# Designing a minibinder against CsgE, mutation by mutation

Our target was the curli production assembly/transport component CsgE from Salmonella typhi.

Target sequence: NEVEVEVPGLLTDHTVSSIGHEFYRAFSDKWESEYTGNLTINERPSARWGSWITITVNQDVIFQTFLFPMKRDFEKTVVFALAQTEEALNRRQIDQTLLSTSDLARDEF

Starting minibinder: EYYEFFFEDPDEDARAAFYRLLEDEEAEELLLEASAGGLPVSVAFRDEDGKLYNLRVSARRLSEQ

The two are predicted to dock like this:
């Protein structure tokens, strides 16, 4: 049911554990950014550190966390991830605009 | 192989917790892998008490002096 609604961008679930899938679902439920590119939520389980969750944009990690299977602060972690991801995308968008400005950046030769 | 982390305005407790996290070889490899792009990355992690730490880090390889 991945194309039930036209989303401005794509959010991809690459998580593997129950808590990782819960993180993805909670994140995607609240994600309302105007970002139109691809975001991927990745997971690598760690025996010691819970699940290593990263959020990537075009192969660049913009957010990471170690997610324990405890529900006490789970929702706070999701809210924090949403805020940090939006902030990182805003900074990235500004940087990309400056680098690929149609006026001068490409004519630097 | 050799690297240095740079922190943007870190809480002292957060920096200490981050260095404790790096003592684990697996965590170190993951954190370096996430920082491979050279740009600052927001890092959120918890200690065993569930305390949430947040800091922005970038890694720079200091290979060869």
């Amino acid at each position: 049911n991945e194309v039930e609604v036209e989303v401005p961008g794509l959010l991809t679930d690459h998580t593997v554990s129950s808590i990782g899938h819960e993180f993805y679902r909670a994140f995607s439920d609240k994600w309302e950014s105007e970002y139109t590119g691809n975001l991927t939520i990745n997971e690598r389980p760690s025996a010691r550190w819970g699940s290593w969750i990263t959020i990537t944009v075009n192969q660049d990690v913009i957010f990471q966390t170690f997610l324990f299977p405890m529900k006490r602060d789970f929702e706070k972690t999701v809210v924090f991830a949403l805020a940090q991801t939006e902030e990182a995308l805003n900074r990235r968008q500004i940087d990309q605009t400056l680098l690929s400005t149609s006026d001068l950046a490409r004519d630097e030769f | 192989e050799y690297y240095e982390f740079f922190f943007e305005d870190p809480d002292e407790d957060a920096r200490a917790a981050f260095y404790r996290l790096l003592e684990d070889e697996e965590a170190e490899e993951l954190l370096l892998e996430a920082s491979a792009g050279g740009l600052p990355v927001s890092v959120a992690f918890r200690d065993e008490d569930g305390k949430l730490y947040n800091l922005r880090v970038s890694a720079r390889r200091l290979s060869e002096q």

However plausible they seem, the structures and binding effects that follow were all computed, and none was measured.

## 1. Candidate V43M

We began with V43M, in the binder's second strand, and predicted affinity was essentially unchanged. Neither version could be placed reliably on the target, so there were no contacts to compare. The starting design remained the parent sequence, the one on which new mutations were made.

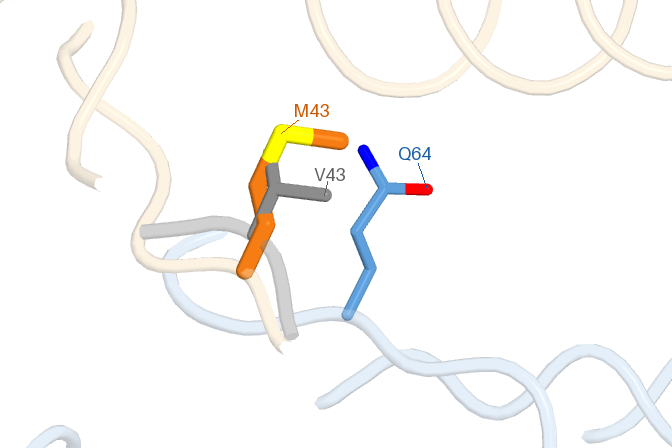
Binder mutation V43M near target Q64, with the old side chain gray, the new one orange and target residues blue, as in every close-up. Throughout, dashed lines are the polar contacts of just the one model drawn; a bond that most other predictions lack is treated as absent in the text.

## 2. Candidate A34I/S42Q

A34I/S42Q gave a predicted loss. It enlarged one side chain in the binder's second helix and another in its second strand. With the binding arrangement still uncertain, no contact could explain the result.

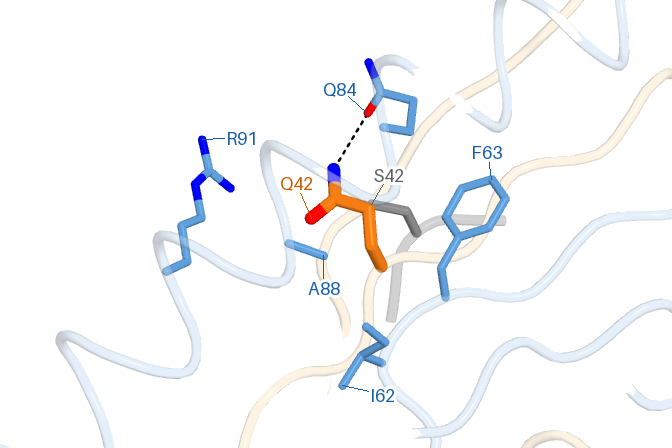
Binder mutation S42Q with target I62, F63, Q84, A88 and R91.

## 3. Candidate S42A/R46E

S42A/R46E, both in the second strand, produced a large predicted gain. Now we had a defined interface to look at. Binder A42 formed backbone hydrogen bonds with target I62 and Q64, pairing strand with strand, and rested against target F63 and Q84. Binder E46 hydrogen-bonded to the backbone of target D73, despite their like charges.

A small side chain at 42 plausibly let the strands approach closely, though the two mutations were never tested apart. This became the parent sequence.

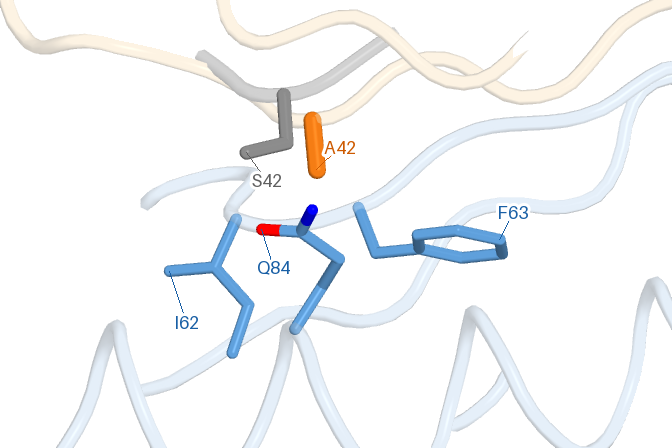
Binder mutation S42A with target I62, F63 and Q84.

## 4. Candidate L30F/A44L/L55I/R61P

L30F/A44L/L55I/R61P came out slightly behind in the prediction. In the second helix, binder L30 had touched target R44 and W52, and phenylalanine added target S46 and F66. In the second strand, leucine at 44 kept alanine's contact with target F63 and reached target T77 and F80. Binder positions 55 and 61, in the third strand, had no consistent partner. The broader packing did not explain the small loss.

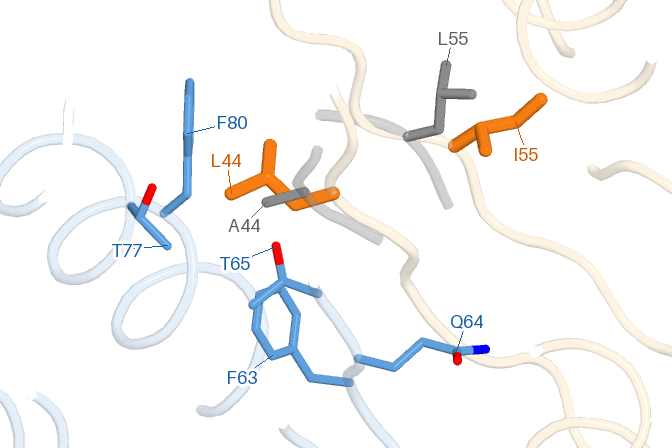
Binder mutations A44L/L55I with target F63, Q64, T65, T77 and F80.

## 5. Candidate L30Y/N54S/L55V/R61P

With L30Y/N54S/L55V/R61P, predicted affinity was lower. Binder Y30 kept target W52 but lost target R44. Binder S54 still touched target F80, while a hydrogen bond replaced asparagine's packing against target Q84. Binder 55 and 61 again stayed off the interface. Thinner packing may have mattered, or proline may have disturbed the third strand, but we could not separate the causes.

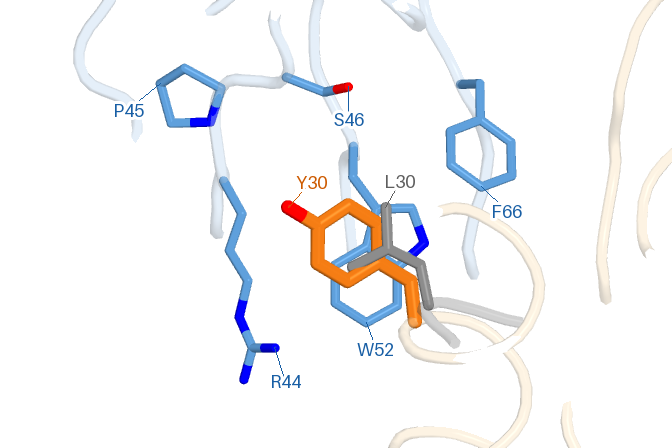
Binder mutation L30Y with target R44, P45, S46, W52 and F66.

## 6. Candidate V43M

V43M, this time alongside A42 and E46, left the prediction about level. Methionine lay against target Q64 just as valine had. Elsewhere, binder L21 and F45 picked up target F66, while binder E26 lost target W49 and binder A42 lost target F63. The mutation was not kept.

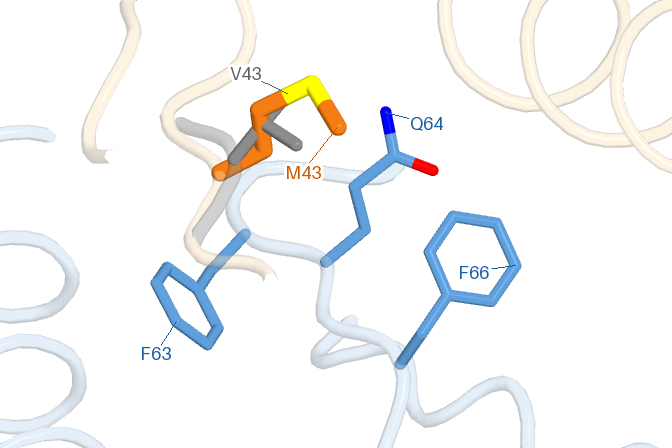
Binder mutation V43M with target F63, Q64 and F66.

## 7. Candidate L30F/A44L

L30F/A44L was computed to be roughly neutral. Once more, binder F30 added target S46 and F66, and binder L44 added target T77 and F80. But binder L31 lost target F66 and binder V41 lost target Q64, which may have offset the new packing. The comparison hinted that L55I/R61P had caused the slight loss in candidate 4. The parent sequence stayed as it was.

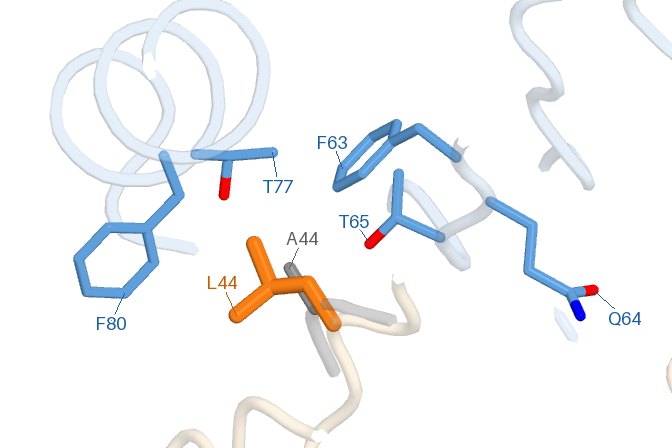
Binder mutation A44L with target F63, Q64, T65, T77 and F80.

## 8. Candidate E46Y

E46Y brought a large predicted loss. Locally, you would hardly have known: tyrosine removed the like-charge pairing with target D73, kept the hydrogen bond to its backbone, and added contacts with target F68 and T77. But the binder shifted, and its loop residue D24 lost a salt bridge to target R48 and a hydrogen bond to target W49. Accommodating the ring apparently cost more elsewhere than it returned.

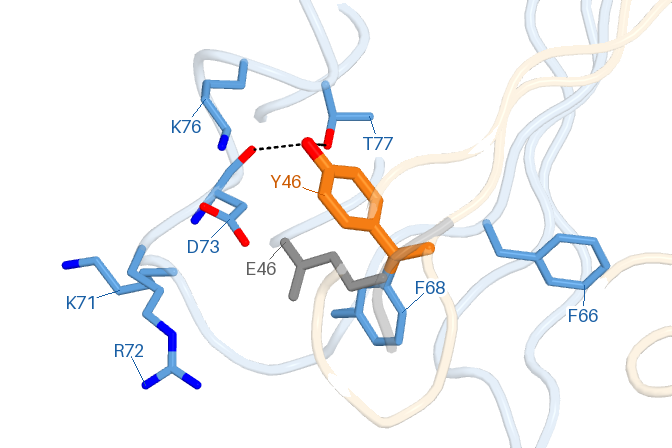
Binder mutation E46Y with target residues including F68, K71, D73 and T77.

## 9. Candidate L31K/A34L/A42Q/N54T

L31K/A34L/A42Q/N54T came out far behind in the prediction, with no dependable placement on the target. In the parent sequence, binder L31 had touched target F66, A34 target V61, and N54 target F80 and Q84, while A42 sat between the paired strands. Glutamine at 42 had now appeared in two losses, suggesting crowding there, although it always came with other mutations.

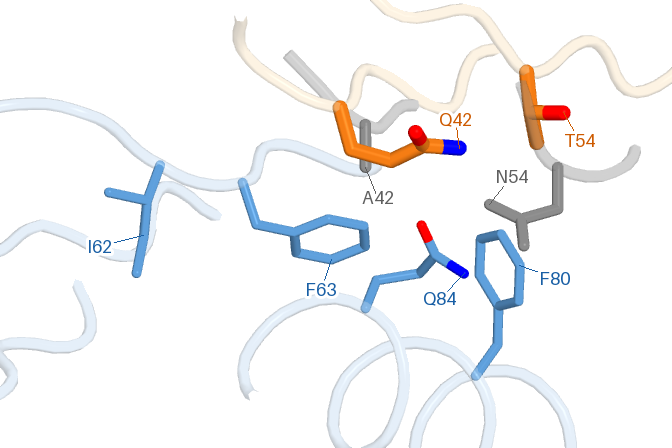
Binder mutations A42Q/N54T with target I62, F63, F80 and Q84.

## 10. Candidate V43K

For V43K, predicted affinity was much lower. Valine had packed against target Q64; with lysine, the complex no longer had a well-defined arrangement. Binder position 43 lay between two residues that hydrogen-bonded to the target's strand. Since methionine had been tolerated there, charge was a likelier problem than length.

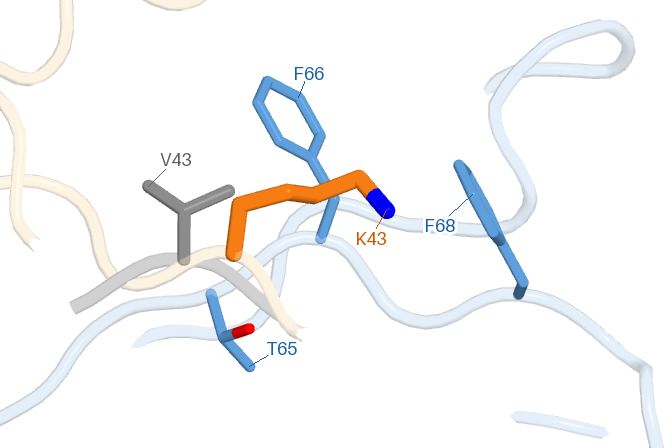
Binder mutation V43K with target T65, F66 and F68, the old binder superimposed on the new pose.

## 11. Candidate L30F/L31V/L39K/A44L

L30F/L31V/L39K/A44L yielded a slight predicted gain. Binder F30 and L44 made the broader contacts we had already seen. Shortening binder L31 to valine gave up target F66 and left only a glancing contact with target Q64. In a binder loop, L39 had only grazed target D60, whereas lysine formed a salt bridge with it, albeit near the positive target R92.

Only L31V/L39K separated this from candidate 7, so the salt bridge was a reasonable, unproven explanation. All four mutations entered the parent sequence.

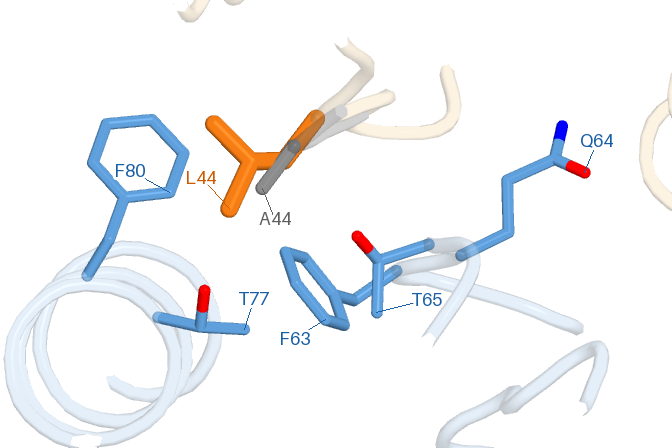
Binder mutation A44L with target F63, Q64, T65, T77 and F80.

## 12. Candidate K39R/V41M/N54L/R56T

K39R/V41M/N54L/R56T made no appreciable difference to predicted affinity. Binder R39 bridged to target D95 as well as D60, binder M41 traded target F63 for Q64, and binder L54 added packing against target Q84. Meanwhile, threonine at 56 gave up arginine's hydrogen bond to target Q84 and its contact with target R91. These effects may have cancelled, and nothing was carried forward.

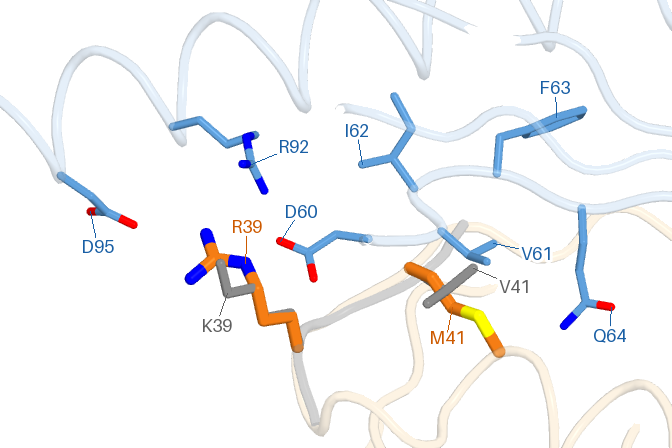
Binder mutations K39R/V41M with target residues including D60, V61, I62, Q64 and D95.

## 13. Candidate F30I

F30I was computed to be strongly unfavorable. Phenylalanine had spanned target R44, S46, W52 and F66, but isoleucine reached only the last two. Binder V41 and A42 also lost packing along the paired strand. Here we had a single mutation, and it suggested that a shorter, beta-branched side chain could not cover this patch as a flat ring did.

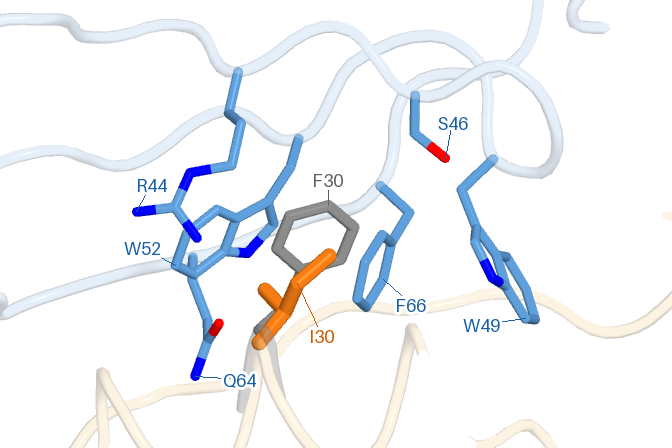
Binder mutation F30I with target R44, S46, W49, W52, Q64 and F66.

## 14. Candidate F30Y/A42G

F30Y/A42G finished about even with the parent sequence in the prediction and was not adopted. Unlike in candidate 5, binder Y30 reached all of target R44, S46, W52 and F66, so its fit seemed to depend on its surroundings. Binder G42 lost alanine's packing against target F63 and Q84 but retained the backbone hydrogen bonds. Strand pairing may therefore have mattered more than the methyl group.

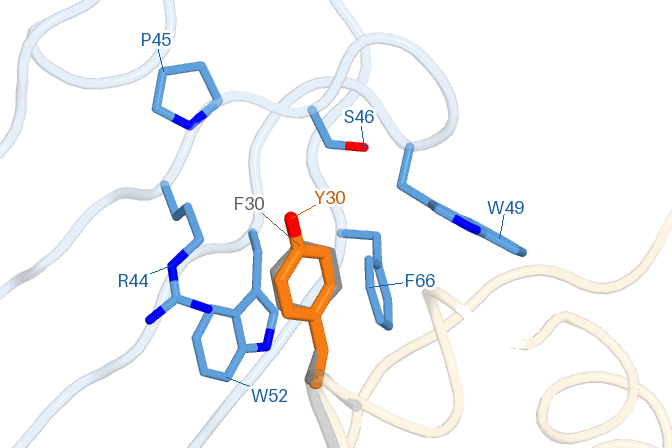
Binder mutation F30Y with target R44, P45, S46, W49, W52 and F66.

## 15. Candidate F30L/K39L

F30L/K39L probably lowered predicted affinity. Both mutations restored starting residues. Binder L30 lost the ring's contacts with target S46 and F66, and binder L39 touched target D60 but could not form a salt bridge. Either could have contributed, and the loss itself was uncertain.

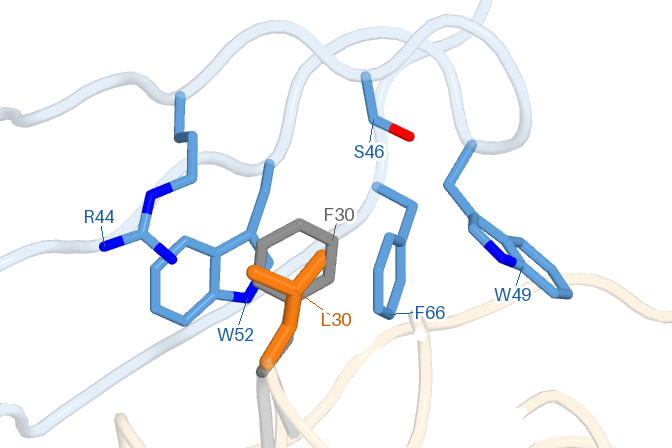
Binder mutation F30L with target R44, S46, W49, W52 and F66.

## 16. Candidate E26F/L44Q

E26F/L44Q led to a large predicted loss. In the second helix, phenylalanine at 26 gave up glutamate's hydrogen bond to target S46 and lay against target R48 and W49, while binder D24 lost its salt bridge and hydrogen bond to that pair. Binder Q44 gained hydrogen bonds to target T65 and T77 but lost target F80. Both the disrupted polar contacts and the reduced hydrophobic packing were plausible causes.

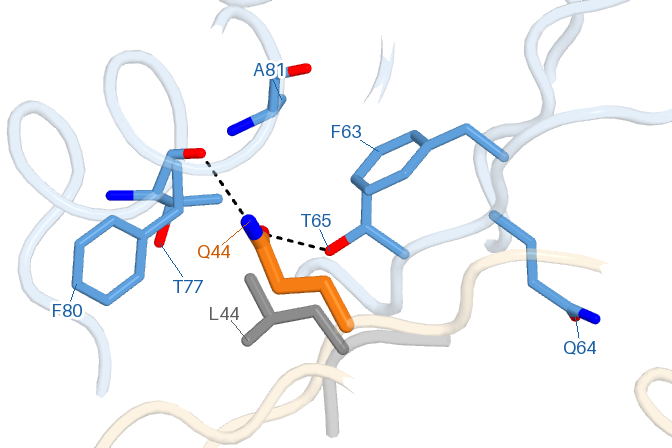
Binder mutation L44Q with target F63, Q64, T65, T77, F80 and A81.

## 17. Candidate V43M

V43M, now made on the sequence from candidate 11, came out ahead in the prediction and became the parent sequence. Methionine packed against target Q64, as valine had, while binder V41 lost target I62 and binder A42 lost target F63. The contacts did not explain the gain. The same mutation had twice been neutral, so its value evidently depended on the rest of the binder.

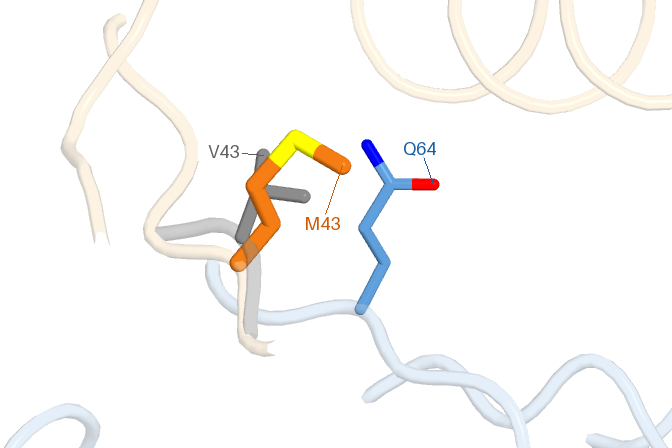
Binder mutation V43M with target Q64.

## 18. Candidate F6N/V31S/L44N/R60Y

F6N/V31S/L44N/R60Y was computed to be unfavorable. Binder positions 6 and 60 made no lasting target contact before or after, and binder S31 gained a hydrogen bond to target Q64. Binder N44 added one to target T65 but lost leucine's packing against target T77 and F80. As in candidate 16, a polar residue at 44 looked like a poor exchange, although neither candidate isolated it.

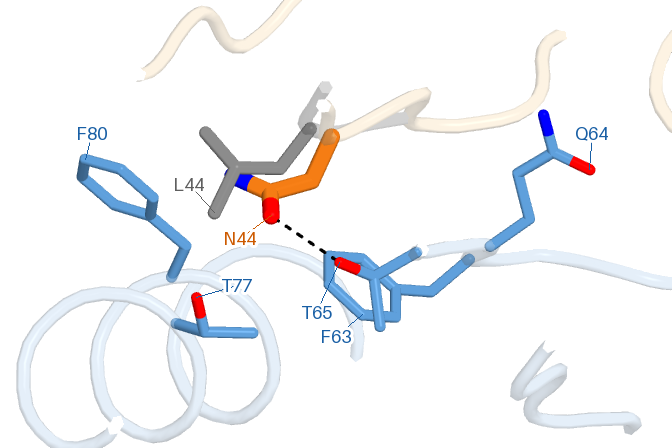
Binder mutation L44N with target F63, Q64, T65, T77 and F80.

## What the predictions favored

The best design was candidate 17, which carried L30F/L31V/L39K/S42A/V43M/A44L/R46E. It came out far ahead of the start in the prediction, with an interface modelled at moderate confidence.

Final sequence: EYYEFFFEDPDEDARAAFYRLLEDEEAEEFVLEASAGGKPVAMLFEDEDGKLYNLRVSARRLSEQ

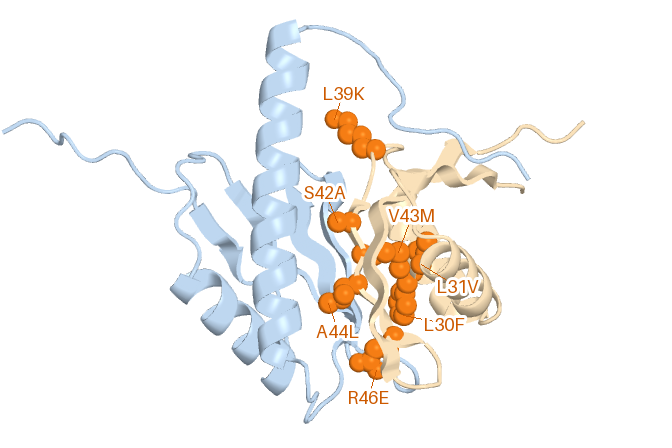
The whole final complex, with the target pale blue, the binder pale orange and side chains that differ from the start as orange spheres.

So what did CsgE want? First, the predictions favored a binder strand paired with target I62 through T65, using the backbones of binder 42 and 44. Position 42 suited a small residue, alanine or glycine. Position 43 suited an uncharged, hydrophobic one, with methionine preferred in the final setting. At 44, alanine was acceptable, and leucine extended the packing from target F63 to T77 and F80.

Second, in the later designs they favored an aromatic ring at binder 30, spread across target R44, S46, W52 and F66. Around these contacts, the better designs kept polar partners: binder D24 for target R48 and W49, binder E26 for target S46, and lysine or arginine at binder 39 for target D60. They also kept binder E46, which formed a salt bridge with target K71 in the final model.

The clearest things to avoid, each a large predicted loss on its own, were isoleucine at binder 30, lysine at 43 and tyrosine at 46. With less certainty, because they came with other mutations, the predictions also disfavored phenylalanine at binder 26, glutamine at 42, polar amides at 44 and proline at 61.